# Substitutions in a nanobody against an ACB domain-containing protein

The nanobody covers a largely helical surface of its target, an ACB domain-containing protein, where leucines and tyrosines lie among charged side chains and adjoining loops.

Target sequence: MSDLRPAFDQAAEDVKRLDHRPDNDTLLKLYALYKQGSEGDAGGGQPGFFDFVGTAKHEAWMQLRGLPQDEAMRRYIALVEQLRA

Starting nanobody: QVQLVESGGGLVQAGGSLRLSCAASGRTISHYSMGWYRQAPGKQRELVAAIDTGGSTEYGDFVKGRFTISRGNAKNTVYLQMNSLSVEDTAVYYCAADEQSFRVHFLYDLFIYDYWGQGTQVTVSS

A model of the two together, with the target as the first chain:
Amino acid sequence: MSDLRPAFDQAAEDVKRLDHRPDNDTLLKLYALYKQGSEGDAGGGQPGFFDFVGTAKHEAWMQLRGLPQDEAMRRYIALVEQLRA
Amino acid sequence: QVQLVESGGGLVQAGGSLRLSCAASGRTISHYSMGWYRQAPGKQRELVAAIDTGGSTEYGDFVKGRFTISRGNAKNTVYLQMNSLSVEDTAVYYCAADEQSFRVHFLYDLFIYDYWGQGTQVTVSS
């Protein structure tokens, strides 16, 4: 956990400076991996009030239930690195 | 998780002003790119105003300098000051937050936002 935190935090900063908008599938992955890495498994709560966009992002996070936080962090770091290349 | 609650809507005469508030709970709003959107009956949801974490702003073309988005970090709130209102401004106004904190020019796209409020009705009478 602690060994990955600096790189994970740096990746979250690097994503803010992307020049090109990622496609929607990649945005779903970024959101889900960030949430799984930072907070762990999604709760079963309401994904959003009525918006299917918020529902899709919550569902993407829910699909990662059981993925260890450190593995989610590794995948997030790798994905952000890929997007910066 | 952040929860967003809009307030400040209501009935106003044409030419009047309203100030909408979007109060956030759960997380500090200063770390999010934020947007205001509106949706009139039978129309698609459209950007009103957006502000990124660096303070850069964008406005929908229809705003024409009448509206201003701002942050109240001390109150964990984002505001939309709306002046010179007309009947065409009648809509439900939604607040939205982008946890990835993309730069403002990405914020036209609804899919960028991760969290949405339930909306507040603004009705402008002639």

All structures and outcomes here come from computation, not from measurement. Numbering is sequential along each chain rather than by an antibody scheme. Each mutant is built on and compared with the template, the best design so far. Substituted residues belong to the binder, and their contact partners to the target.

## E to Q at position 99, S to R at position 101

In CDR3, E99 rests against target Y34 and forms a salt bridge with K35, close to the like-charged E39. Binder S101 contacts K16. Predicted binding worsens sharply. The mutant cannot be placed reliably, perhaps because of the lost charge pair or a bulky cation beside K16.

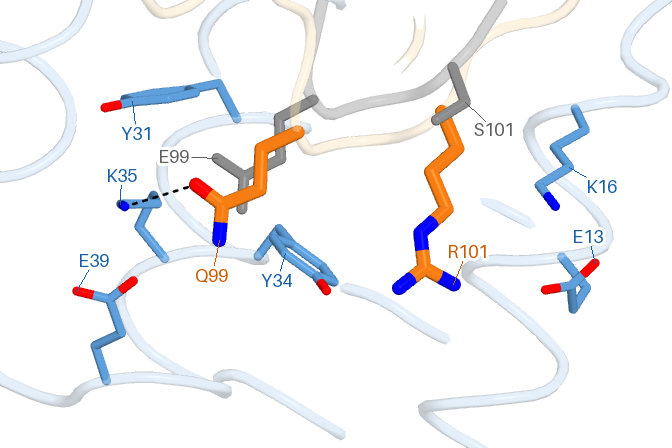
Positions 99 (E to Q) and 101 (S to R), old side chains gray and new orange, with target K16, Y34, K35 and E39 in blue. Dashes in these pictures mark polar contacts in a single prediction; the discussion ignores those that don't recur across predictions.

## H to K at position 105, L to E at position 110

H105 and L110, both in CDR3, only graze target D19 and V53, respectively. For modelled binding, the pair is beneficial and enters the template. Binder K105 hydrogen-bonds to the D19 backbone, and binder Y115 gains packing against Y31. Either could contribute, while E110 remains peripheral.

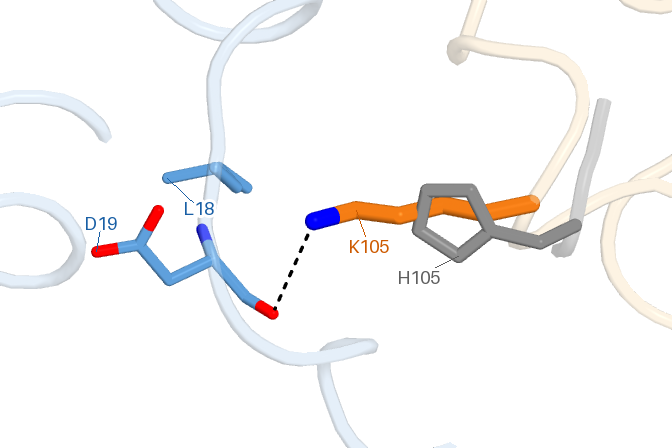
H to K at position 105, with target L18 and D19.

## R to S at position 103, I to E at position 112

In CDR3, R103 lies against target K16, while I112 contacts L27 and makes a backbone hydrogen bond to K57. This mutant is expected to attach far less firmly. No dependable complex emerges, and a carboxylate beside nonpolar L27 is one possible cause.

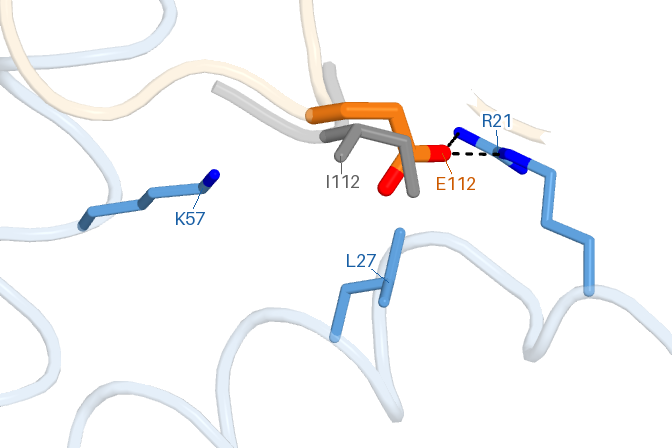
I to E at position 112, with target R21, L27 and K57.

## R to G at position 27, S to G at position 101, I to T at position 112

Binder R27, in CDR1, pairs with target E39; S101 meets K16, and I112 meets L27 and K57. The combination appears beneficial to predicted binding and becomes the template. The glycines make little contact, and T112 hydrogen-bonds to target R21. Binder Q100 gains a backbone bond to K16, while R103 gains packing against R17 and a salt bridge with D19. Glycine at 101 may let the loop settle differently, though its effect is not isolated.

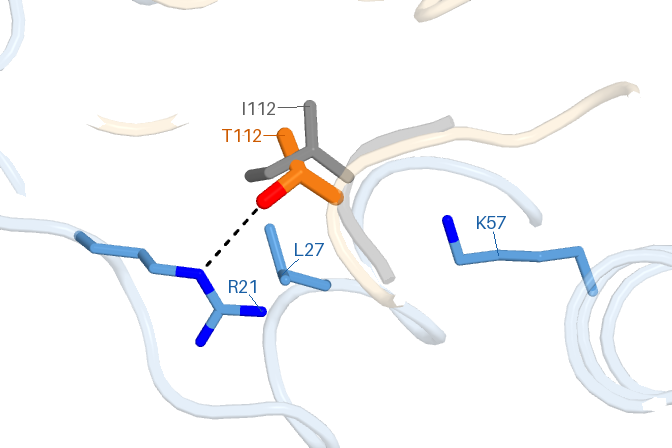
I to T at position 112, with target R21, L27 and K57.

## F to Y at position 111, T to Q at position 112, Y to D at position 113

F111 in CDR3 sits among target N24, L27, L28, V53 and K57. T112 bonds to R21, and Y113 has a backbone bond to K57. The prediction is a much looser binder than the template. Its placement is uncertain, but the mostly nonpolar site around F111 may tolerate a hydroxyl poorly.

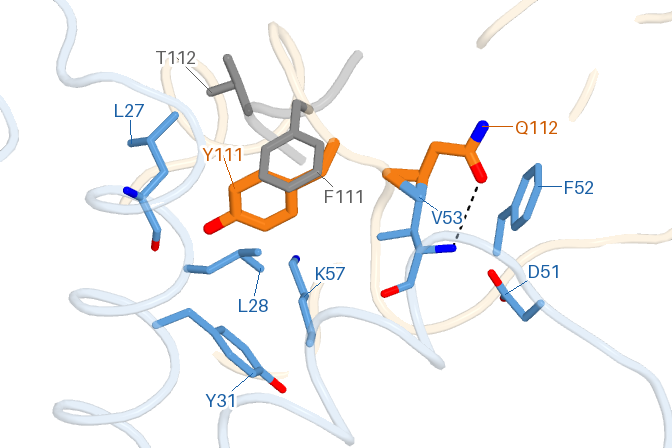
Positions 111 (F to Y) and 112 (T to Q), with target L27, L28, V53 and K57.

## T to R at position 112, Y to A at position 115

T112 bonds to target R21, while Y115 in CDR3 leans on Y31 and hydrogen-bonds to Y31 and K35. Computed binding worsens greatly. R112 reaches L27 and K57 but brings positive charge beside R21, and A115 makes no lasting contact. Repulsion and the missing tyrosine probably both count.

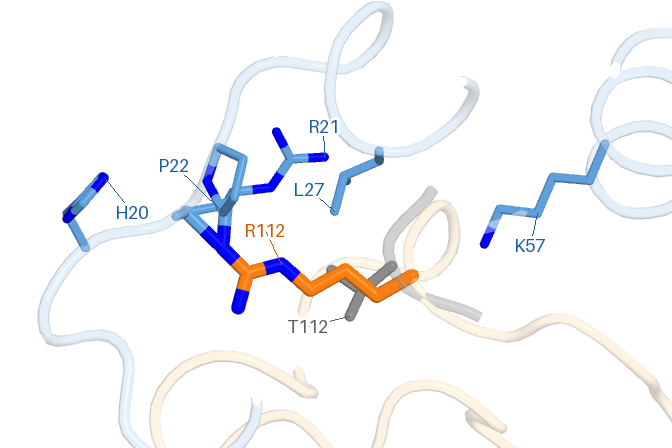
T to R at position 112, with target R21, L27 and K57.

## T to E at position 53, D to L at position 109, F to D at position 111

Binder T53, in CDR2, touches target K16. In CDR3, D109 forms a salt bridge with R21 and F111 fills its nonpolar site. For predicted binding, the set is strongly detrimental. E53 pairs with K16 but approaches acidic E13, L109 loses the salt bridge, and D111 retains only N24 and K57. Lost hydrophobic packing is a likely contributor.

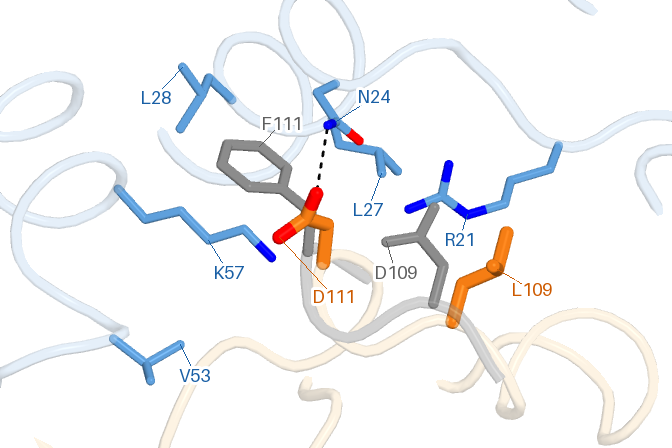
Positions 111 (F to D) and 109 (D to L), with target R21, N24, L27 and L28.

## E to Y at position 99, F to E at position 111, D to I at position 114

E99 pairs with target K35, and F111 covers L27, L28 and V53. D114, in CDR3, contacts Y31 and pairs with K57. Carrying these substitutions, the binder is expected to attach much less firmly. No trustworthy arrangement results, plausibly because two salt bridges and a hydrophobic anchor go at once.

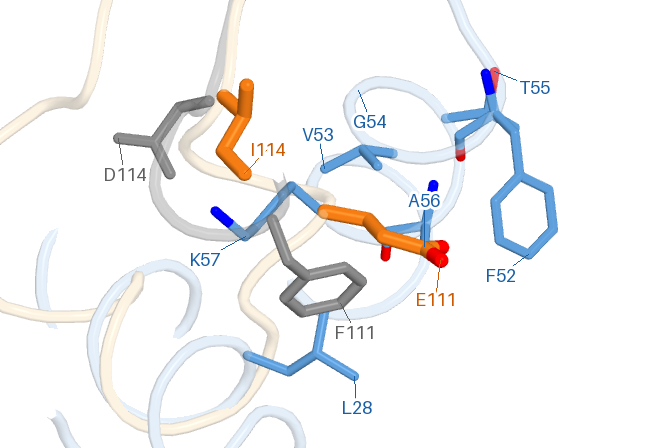
Positions 111 (F to E) and 114 (D to I), overlaid on the template's pose, with target L28, V53 and K57.

## Q to Y at position 100, Y to V at position 115

Q100 in CDR3 contacts target L30 and hydrogen-bonds to K16 and Y76, while Y115 bonds to Y31 and K35. The pair appears highly detrimental to modelled binding. The new contacts are unresolved. Tyrosine may be too large at 100, and valine lacks a hydrogen-bonding side chain.

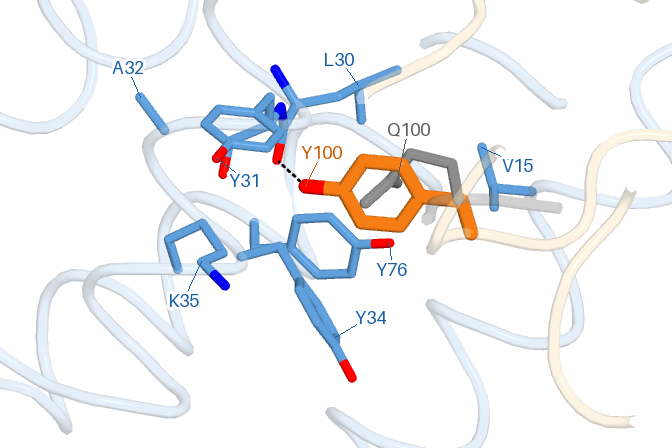
Q to Y at position 100, with target L30, Y31, Y34 and Y76.

## F to R at position 102, D to N at position 114

F102 in CDR3 nestles against target V15, P22 and L27, while D114 engages Y31 and K57. The mutant is predicted to be far looser than the template. It finds no well-defined position, possibly because a charge meets a nonpolar patch while the partner of K57 is neutralized.

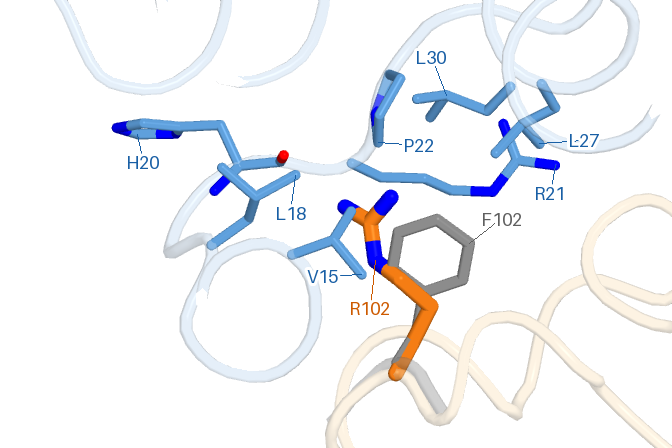
F to R at position 102, overlaid on the template's pose, with target V15, P22 and L27.

## H to T at position 31, T to I at position 112

Binder H31, in CDR1, brushes target K16, and T112 bonds to R21. Predicted binding improves, and both substitutions join the template. T31 remains marginal, while the restored I112 regains L27 and the backbone bond to K57. That nonpolar contact may explain the gain, in which case the earlier threonine mutant benefited from its other substitutions.

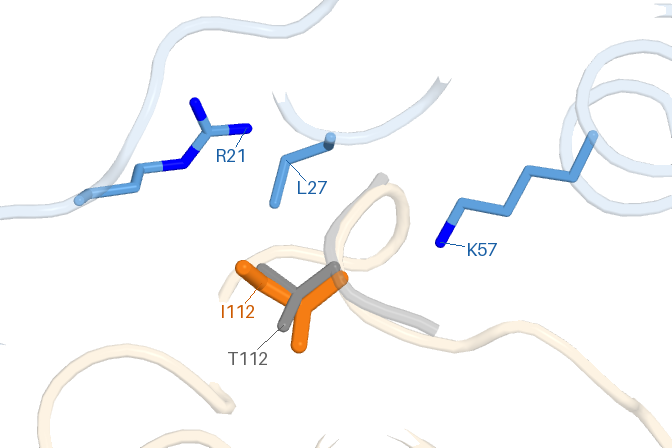
T to I at position 112, with target R21, L27 and K57.

## F to R at position 102, R to Q at position 103

F102 covers target V15, P22 and L27, while R103 lies along R17 and pairs with D19. As far as computed binding goes, the change is severely detrimental. Both new side chains make only glancing contact, suggesting that nothing replaces the aromatic packing or the salt bridge.

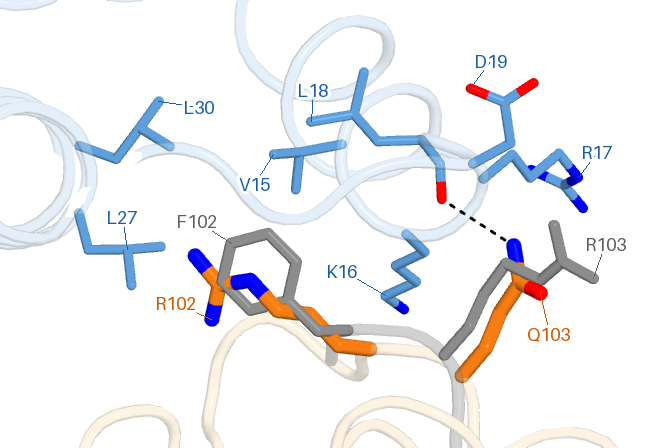
Positions 102 (F to R) and 103 (R to Q), with target V15, R17, D19 and L27.

## R to Y at position 103, E to W at position 110, I to N at position 112

R103 pairs with target D19, E110 skims V53, and I112 contacts L27. This binder is expected to attach less firmly. W110 now rests on V53 and N112 bonds to R21, but binder positions 103 and 105 lose D19, and 112 loses L27. The losses apparently outweigh the gains.

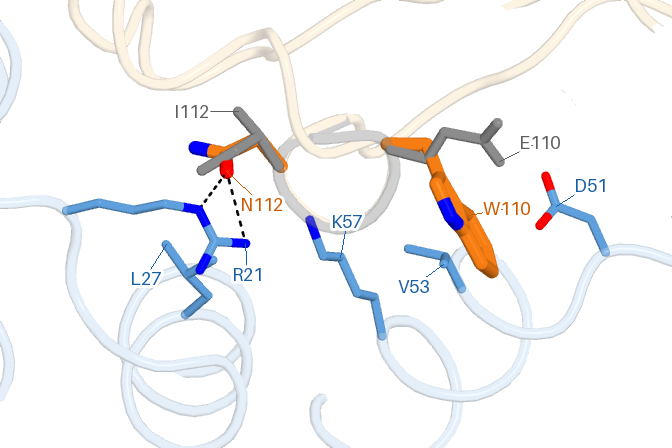
Positions 112 (I to N) and 110 (E to W), with target R21, L27, V53 and K57.

## E to Y at position 110, D to W at position 114

E110 hardly reaches target V53, whereas D114 contacts Y31 and pairs with K57. The substitutions appear detrimental to predicted binding. Y110 meets V53 and W114 meets Y31 and Y34, but the K57 salt bridge disappears, as does that between binder E99 and K35. Added aromatic packing seems a poor exchange for these charge pairs.

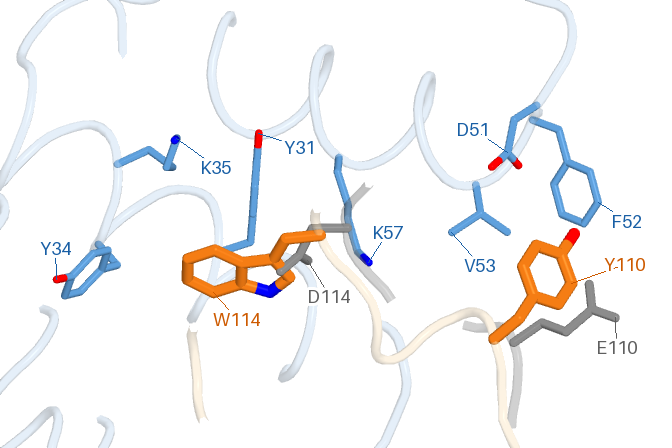
Positions 114 (D to W) and 110 (E to Y), with target Y31, Y34, V53 and K57.

## T to E at position 31, F to V at position 102

Binder T31 lightly touches target K16, and F102 spans V15, P22 and L27. The mutant is modelled as looser than the template. E31 pairs with K16 but sits near acidic E13, and V102 only grazes V15. Valine is probably too short for this patch.

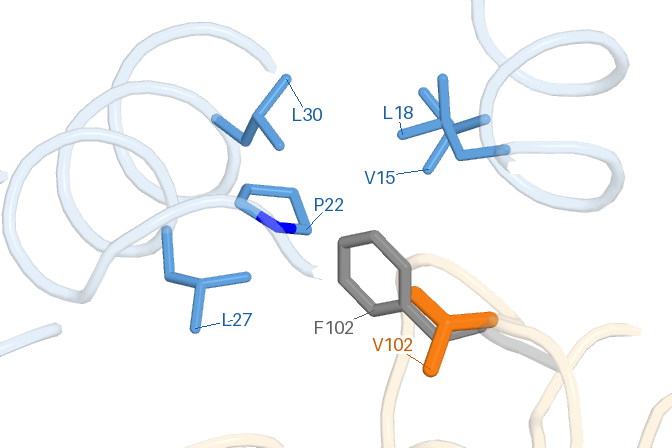
F to V at position 102, with target V15, P22 and L27.

## T to R at position 53, R to Q at position 103, F to M at position 111

Binder T53 contacts target K16, R103 pairs with D19, and F111 occupies its nonpolar site. Predicted binding worsens steeply. R53 pairs with E13 but lies against like-charged K16, Q103 shifts to K16, and M111 loses L27 and L28. The lost leucine contacts and D19 salt bridge may share the blame.

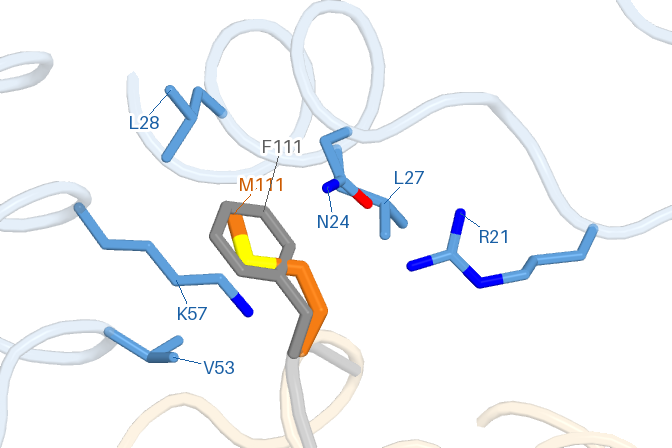
F to M at position 111, with target N24, L27, L28 and V53.

## The resulting design

The best design overall is: QVQLVESGGGLVQAGGSLRLSCAASGGTISTYSMGWYRQAPGKQRELVAAIDTGGSTEYGDFVKGRFTISRGNAKNTVYLQMNSLSVEDTAVYYCAADEQGFRVKFLYDEFIYDYWGQGTQVTVSS

It carries R to G at position 27, H to T at position 31, S to G at position 101, H to K at position 105 and L to E at position 110, with isoleucine back at 112. Its interface is modelled with confidence, and its predicted binding is far better than that of the start.

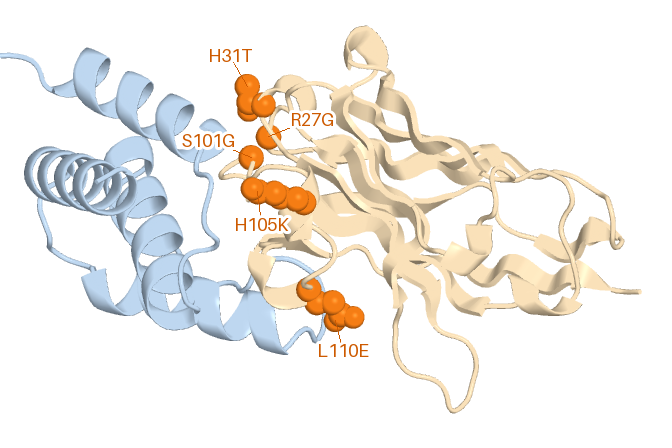
The whole complex, target pale blue and binder pale orange, with side chains that differ from the start as orange spheres.

## What the target wants from a binder

Because every mutant combines substitutions, preferences at single positions are inferences. The predictions favor an interface carried by CDR3, with phenylalanines at binder positions 102 and 111 and isoleucine at 112 gathered around target L27. Around this core they favor complementary charges: binder E99, D109 and D114 facing target K35, R21 and K57, and binder R103 and K105 near target D19. They also favor hydrogen bonds from binder Q100 to target Y76, and from binder Y115 to target Y31 and K35. Glycine is accommodated at 101.

The predictions argue against charged or smaller side chains at 102 and 111, a charge of either sign at 112, a small side chain at 115, and extra aromatic bulk that comes at the cost of a salt bridge.